Biochemist: An aspartate in one strand of the target sits beside a patch of isoleucines and valine. The protein is the HicB-like antitoxin domain-containing protein from Ferroplasma sp. Type II, and our sequence is: MRFTVVLEKDEDNIYVATVPALPGCISDGRTVEEAMSNIKEAIQGYIDDMKSDGEPIPHDIDIIGNVELNA

The starting nanobody, numbered sequentially along its chain, is: QVQLQESGGGLVQAGGSLRLSCAVSGITISEAEMYWYRQAPGKQRELVAIITPHGHRWYADSAKGRFTISRDNTKNTVYLQMDNLKPEDTAVYYCNALVKGTHYWGQGTQVTVSS

Predicted complex (target, then binder):
Amino acid sequence: MRFTVVLEKDEDNIYVATVPALPGCISDGRTVEEAMSNIKEAIQGYIDDMKSDGEPIPHDIDIIGNVELNA
Amino acid sequence: QVQLQESGGGLVQAGGSLRLSCAVSGITISEAEMYWYRQAPGKQRELVAIITPHGHRWYADSAKGRFTISRDNTKNTVYLQMDNLKPEDTAVYYCNALVKGTHYWGQGTQVTVSS
């Protein structure tokens, strides 16, 4: 089972991790490694809670794309 | 041992406010993902709010604009400020910590909102 994670660095140089397919699945870390480790634990907890409630597990997003503009 | 104890629940009129507290021992809350859940009679438990180890926050749609999660790391305590309360907010509210893949639960505090 795979979920796409989005990492964004905030104004305090902390990485915020979110999961587009799982609303409310969020964590953070001082490094990419820490944020990825923390979001993995958050994903597992999120999925376990959905299973215990009998909810269907969402599919991950299909495609991530990047568009570059001249600004 | 990890222990979470909620307080601050009670009976309040619609439109009123309450502040819930979750006193935590056995872990440092700034190193944990902290949650508020609620469960109304006859309904599934639902996630209400999250505060991350570094202080980022998330809210369910039902709570946005009315509820605020916060923490005081010196008191090792997490808060849920609930404003403009509605009868549908009536539930048992639970504090939860995720530490190294394990969820630790409080006993819950009853919030009852009357019209």
């Amino acid at each position: 089972m795979r979920f796409t994670v989005v990492l964004e660095k905030d104004e305090d140089n902390i990485y915020v991790a979110t999961v587009p397919a799982l609303p409310g699945c969020i964590s953070d870390g001082r490094t990419v490694e820490e944020a990825m480790s923390n979001i993995k634990e958050a994903i597992q907890g999120y999925i376990d809670d959905m299973k215990s409630d009998g909810e269907p597990i969402p599919h991950d997003i299909d495609i991530i794309g990047n568009v570059e503009l001249n600004a | 041992q990890v222990q979470l104890q909620e307080s601050g629940g009670g009976l309040v009129q619609a439109g009123g406010s309450l502040r819930l507290s979750c006193a935590v021992s056995g872990i440092t809350i700034s190193e944990a993902e902290m949650y508020w859940y609620r469960q109304a009679p006859g309904k599934q438990r639902e996630l209400v709010a999250i505060i991350t180890p570094h202080g980022h926050r998330w809210y369910a749609d039902s709570a946005k604009g009315r509820f605020t999660i916060s923490r005081d790391n010196t008191k090792n305590t997490v808060y849920l400020q609930m404003d403009n309360l509605k009868p549908e907010d009536t539930a048992v509210y639970y504090c939860n910590a995720l530490v190294k893949g394990t969820h630790y639960w409080g006993q819950g505090t009853q919030v009852t909102v009357s019209s």

Structural biologist: That aspartate is the target's D28, which faces the binder's CDR2. All structures and binding effects here are computed, not measured.

Biochemist: Is E33Y/T52P/H54Y an upgrade over the starting binder?

Structural biologist: No, a large predicted downgrade. Originally, E33 in CDR1 hydrogen-bonds to target S27, and T52 and H54 in CDR2 to target D28. No reliable pose emerges, so the cause is unclear.

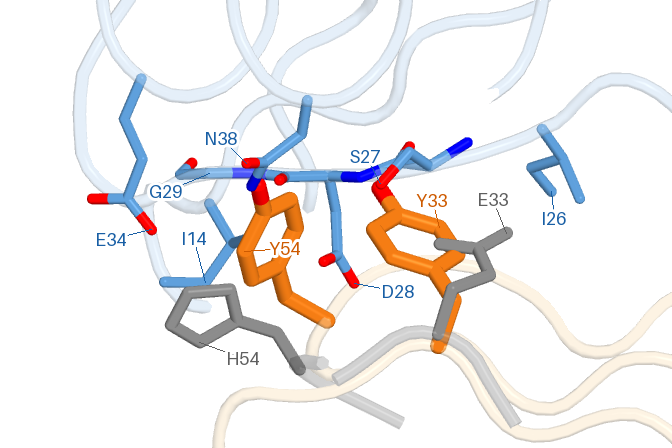
H54Y and E33Y overlaid on the earlier pose near target S27, D28 and E34, with old side chains gray, new ones orange and target residues blue. Throughout, dashed lines are the polar contacts of just the one model drawn; the text goes by what most predictions agree on, which may be fewer bonds.

Biochemist: Does E33P/T52R/P53S weaken the interaction?

Structural biologist: Yes, greatly, in the prediction. The placement is again uncertain. T52 normally rests against target I26, S27 and D28, where arginine may be too long.

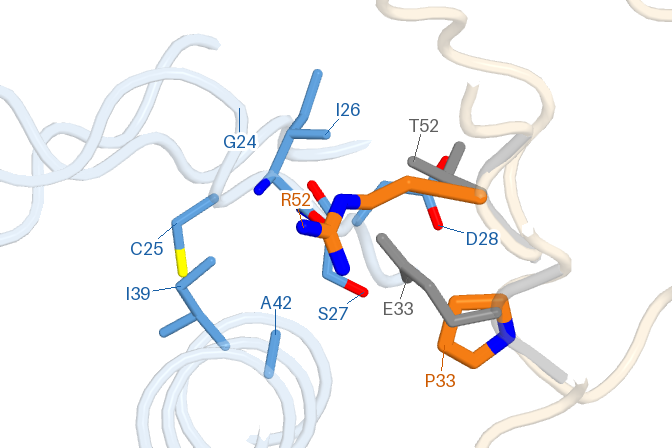
T52R and E33P overlaid on the earlier pose near target I26, S27 and D28.

Biochemist: Is H54Y alone favourable?

Structural biologist: Yes, it is predicted to be, and becomes the best design so far. Tyrosine keeps histidine's packing on target I14 and D28 through R30, its backbone bond to D28 and a hydrogen bond to E34. The longer side chain also packs against E34, which probably explains the gain.

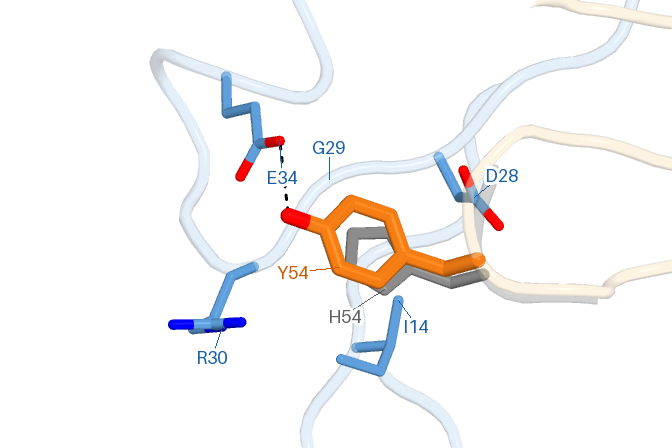
H54Y beside target I14, D28, R30 and E34.

Biochemist: Is I50Y an upgrade on that?

Structural biologist: No, a large computed downgrade. I50 in CDR2 lies against target G24 and I26. Tyrosine reaches target D28 for a hydrogen bond, but the binder shifts, and its framework R45 loses a salt bridge to target D49. The ring seems too bulky.

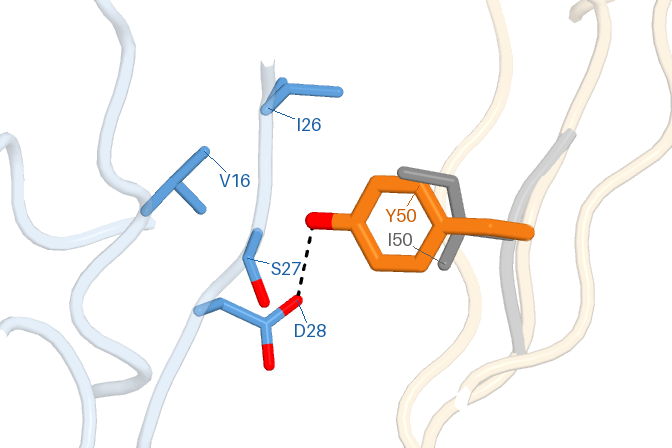
I50Y near target I26, S27 and D28, with the old binder overlaid on the new pose.

Biochemist: Does T52F/H56N loosen the interaction?

Structural biologist: Yes, severely, as modelled. Both original CDR2 side chains hydrogen-bond to target D28, and H56 also to target D10. Phenylalanine cannot make such a bond, though without a trustworthy pose that explanation is tentative.

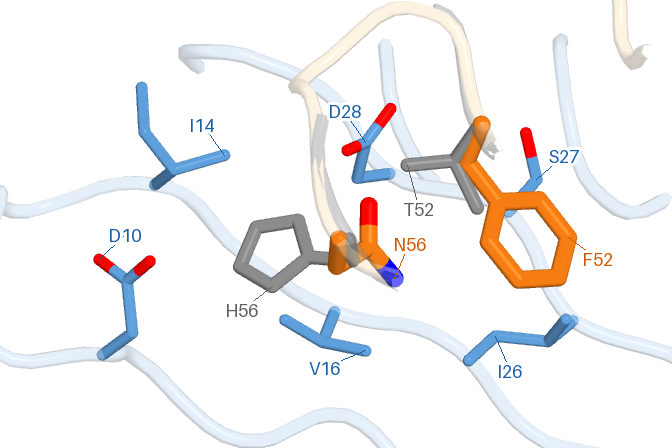
H56N and T52F overlaid on the earlier pose near target D10, I26 and D28.

Biochemist: Would T52V/Y54F be favourable?

Structural biologist: No, it is predicted to be unfavourable. Each mutation gives up a hydroxyl. The packing survives, but the side-chain hydrogen bonds to target D28 and E34 disappear, suggesting that at least one matters.

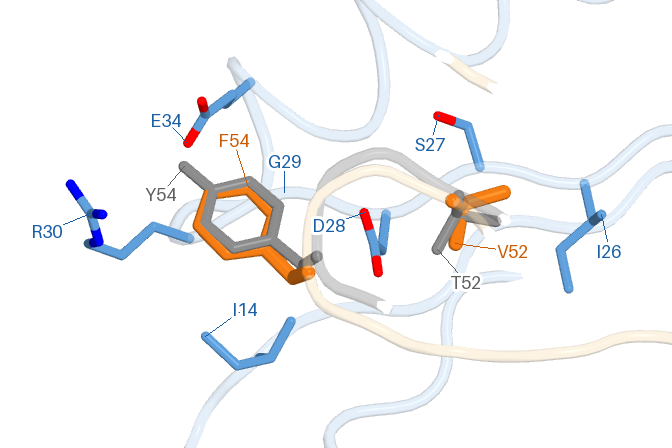
Y54F and T52V beside target D28 and E34.

Biochemist: Does E33T improve on the best design so far?

Structural biologist: No, it's a predicted sideways move. The shorter threonine loses target S27, while binder W58 gains packing on target P23 and binder G101 a backbone bond to target E41. Those may compensate.

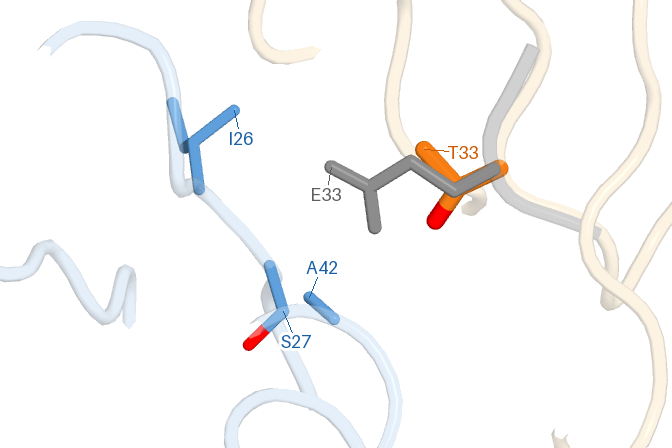
E33T near target I26 and S27.

Biochemist: Does T52R/G101L weaken binding?

Structural biologist: Yes, a large loss is expected, with no dependable pose. G101 in CDR3 only grazes target E41 and D48. This candidate again replaces the snug T52 with arginine, so crowding is plausible.

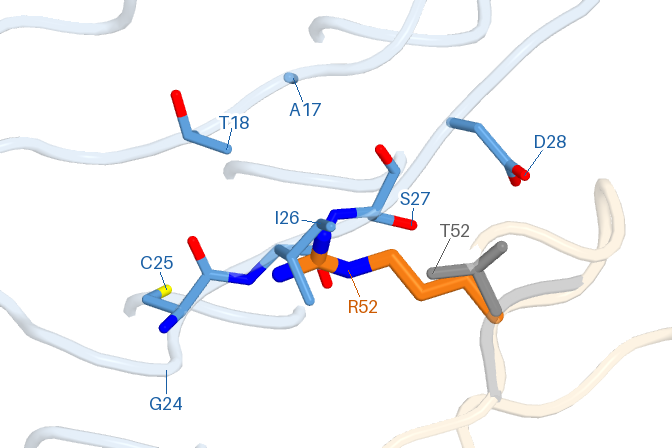
T52R overlaid on the earlier pose near target I26, S27 and D28.

Biochemist: Is P53R/K100D a favourable change?

Structural biologist: Yes, by prediction, and both carry forward. Proline in CDR2 hardly met the target. Arginine hydrogen-bonds to target S27, packs on N38 and forms a salt bridge with E41, while its backbone bonds to D28. In CDR3, D100 puts a like charge near that same E41, so arginine looks the likelier contributor.

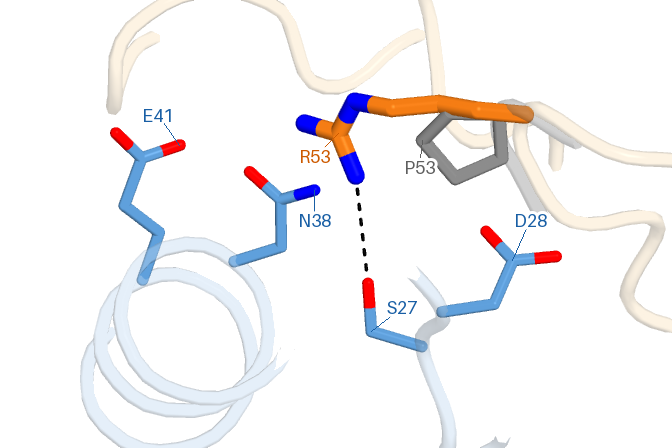
P53R among target S27, D28, N38 and E41.

Biochemist: Is D100S an upgrade, then?

Structural biologist: No, the computed move is sideways, so D100 stays. Serine removes the like charge and only brushes target E41. Any repulsion apparently costs little.

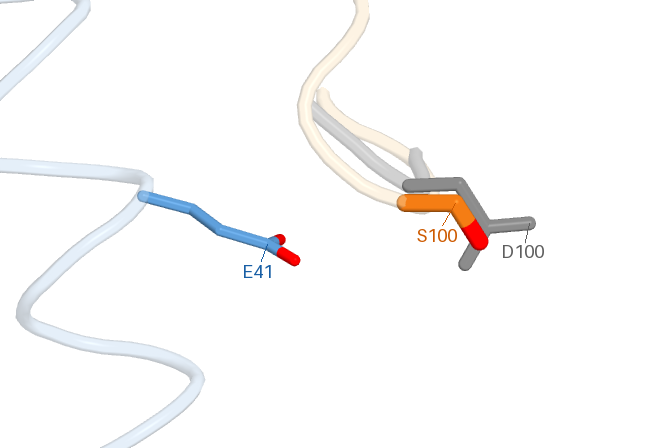
D100S near target E41.

Biochemist: Does R53S/R57H/L98I weaken the interaction?

Structural biologist: Yes, sharply, in the model. Serine bonds to target D28 but loses S27, N38 and the E41 salt bridge. In CDR3, I98 gives up leucine's packing on target E41 and A42, while H57 in CDR2 merely skims target I26. Both losses on the helix could contribute.

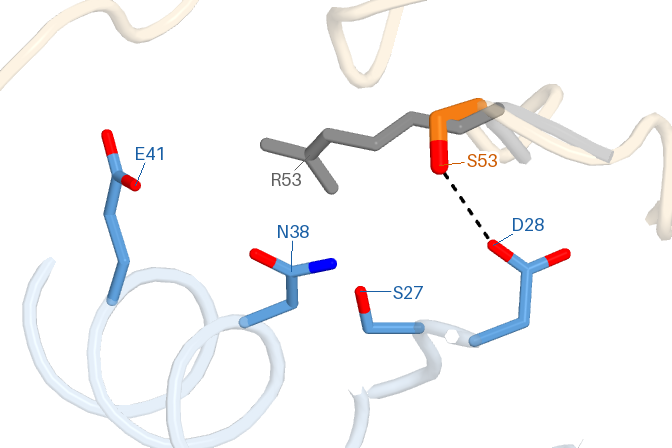
R53S near target D28, N38 and E41.

Biochemist: Is E33D/H56N/R57K favourable?

Structural biologist: It is predicted to be neutral, and isn't kept. D33 still bonds to target S27, though close to the negative D28. N56 preserves the bonds to target D10 and D28 with less packing, and K57 hardly engages. Binder R53 loses its salt bridge and other bonds but gains one to target N38, so that bridge seems not to be indispensable.

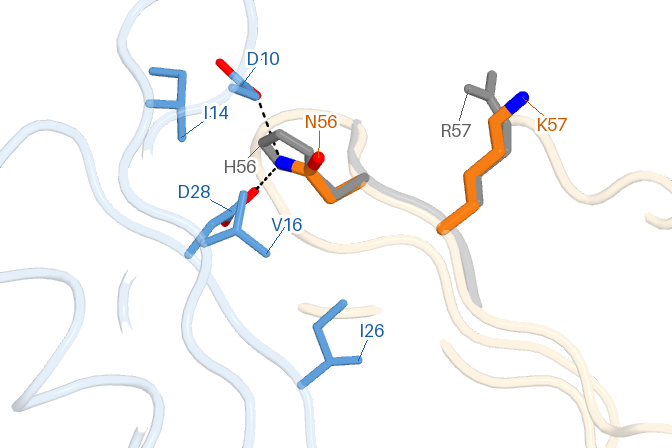
H56N and R57K near target D10, V16, I26 and D28.

Biochemist: Is L98I/G101Q an upgrade?

Structural biologist: No, a predicted downgrade. Q101 keeps the backbone bond to target E41, but I98 loses target A42. Leucine's shape may suit that helix better, although neither mutation appears alone.

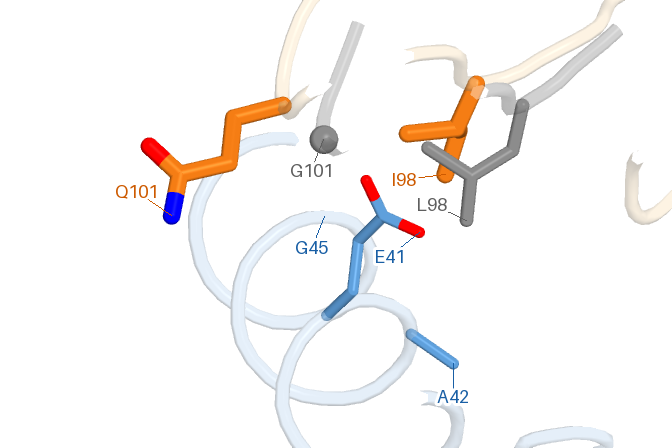
L98I and G101Q beside target E41, A42 and G45.

Biochemist: Does Y54D/H56F weaken binding?

Structural biologist: Yes, a steep drop is predicted, and the pose is unresolved. Aspartate would replace a well-packed ring with negative charge near target D28 and E34, and phenylalanine cannot reproduce histidine's bonds to target D10 and D28.

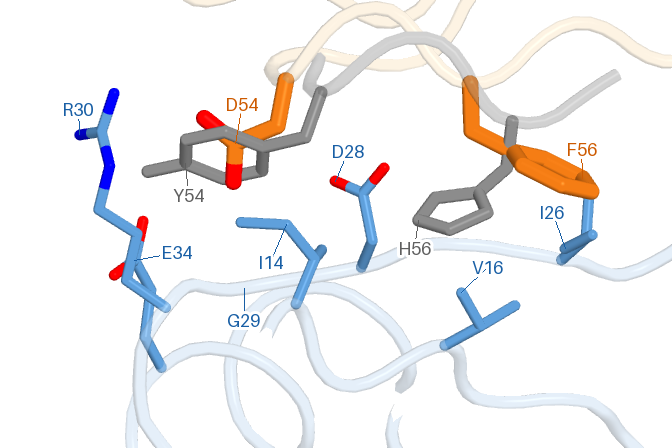
Y54D and H56F near target V16, D28 and E34.

Biochemist: Is E33I/Y54H favourable?

Structural biologist: No, strongly unfavourable as computed. Isoleucine touches target S27 without bonding to it, histidine loses target E34, and binder R53 leaves target N38. That fits the earlier preference for tyrosine, though both mutations may matter.

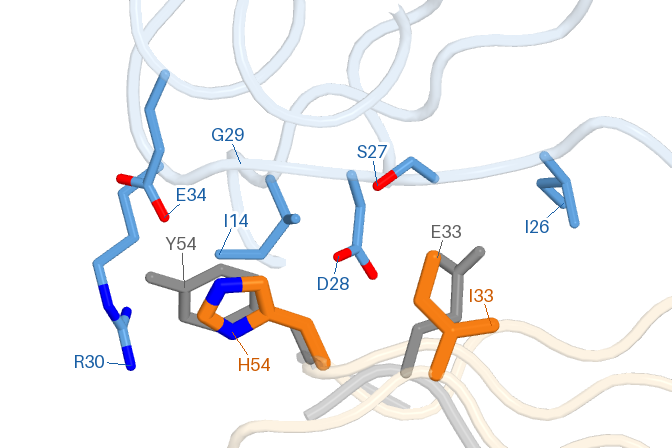
Y54H and E33I near target S27, D28 and E34.

Biochemist: Is Y35D/Y54G an upgrade?

Structural biologist: No, a large modelled downgrade, without a convincing pose. Y35 in CDR1 only grazes target A42, but glycine at 54 removes a whole interface ring, which is probably costly.

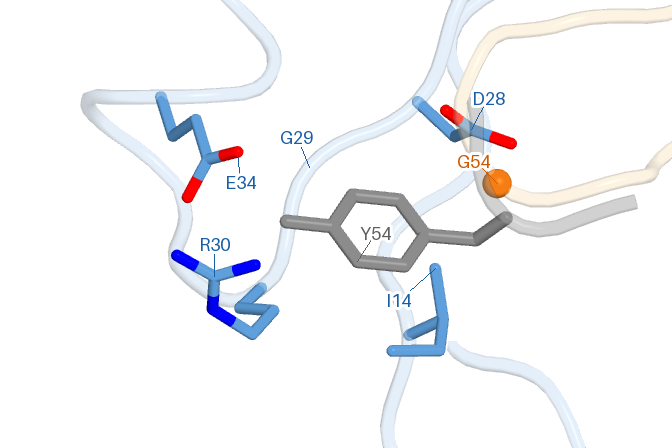
Y54G near target I14, R30 and E34.

Biochemist: Does Y35H/Y54W/W58Y weaken the interaction?

Structural biologist: Yes, substantially, the prediction says. W54 hydrogen-bonds to target E34 but no longer packs against it. H35 makes no lasting contact, and Y58 in CDR2 still covers target G24. Binder E33 and R53 each lose some hold on target S27. No single cause stands out.

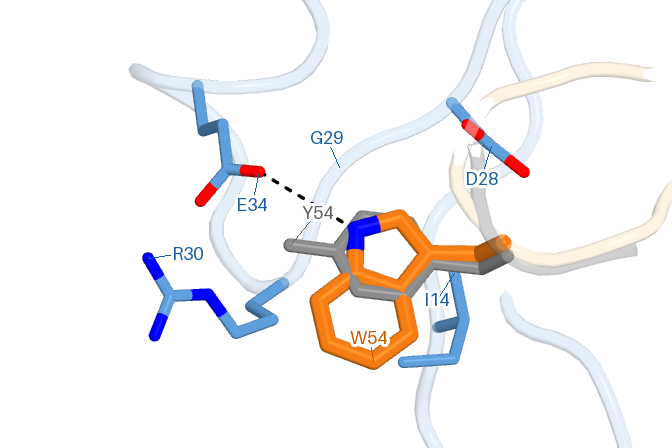
Y54W beside target I14, D28 and E34.

Biochemist: Would Y35V/I50L/G101P be favourable?

Structural biologist: No, it is expected to be very unfavourable. V35 sits clear of the target, and L50 keeps target I26 but loses G24. Proline, which lacks a backbone NH, drops the bond to target E41, and binder L98 loses its packing there too.

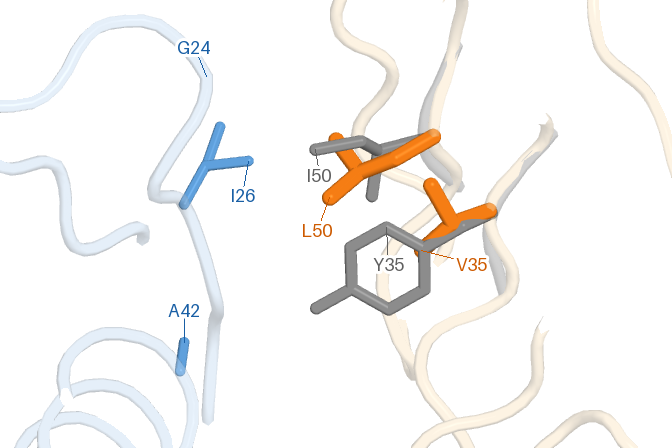
I50L and Y35V near target G24, I26 and A42.

Biochemist: Is S30T/E33Q/H103Q an upgrade?

Structural biologist: Yes, a predicted upgrade, and all are kept. T30 in CDR1 stays off the target. Q33 retains target S27 and adds a bond to the backbone of I26, as an amide can donate where a carboxylate cannot. In CDR3, Q103 trades a faint touch on target G45 for a hydrogen bond to target D49, which framework Y37 now bonds to as well. Either glutamine could account for the gain.

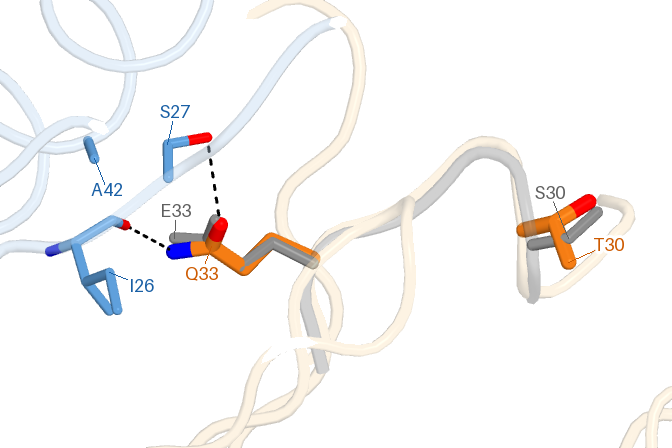
E33Q and S30T near target I26 and S27.

Biochemist: Which design is best overall?

Structural biologist: That one, with a confidently modelled interface and far better predicted binding than the start. It carries S30T/E33Q/P53R/H54Y/K100D/H103Q: QVQLQESGGGLVQAGGSLRLSCAVSGITITEAQMYWYRQAPGKQRELVAIITRYGHRWYADSAKGRFTISRDNTKNTVYLQMDNLKPEDTAVYYCNALVDGTQYWGQGTQVTVSS

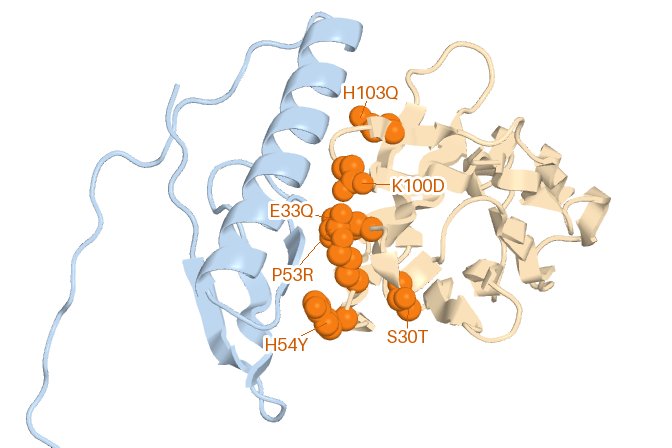
The final complex, target pale blue and binder pale orange, with side chains that differ from the start as orange spheres.

Biochemist: So what does this target want from a binder?

Structural biologist: The predictions favor a CDR2 that surrounds target D28 with hydrogen bonds. That means a small hydroxyl side chain at binder position 52, tyrosine at 54 reaching target E34, and histidine, or perhaps asparagine, at 56 bridging target D10 and D28. Tyrosine at 54 is the only gain traced to a single mutation.

Around that core, they favor isoleucine at binder position 50 against target I26, with arginine at 53 and leucine at 98 against the helix bearing target E41. Glutamines at 33 and 103 offer donors to the target's I26 backbone and D49, while position 100 accepts aspartate or serine.

They argue against a bulky ring at 50 and, less directly because those mutations come in groups, against large side chains or proline at 52, replacing tyrosine at 54, and proline at 101.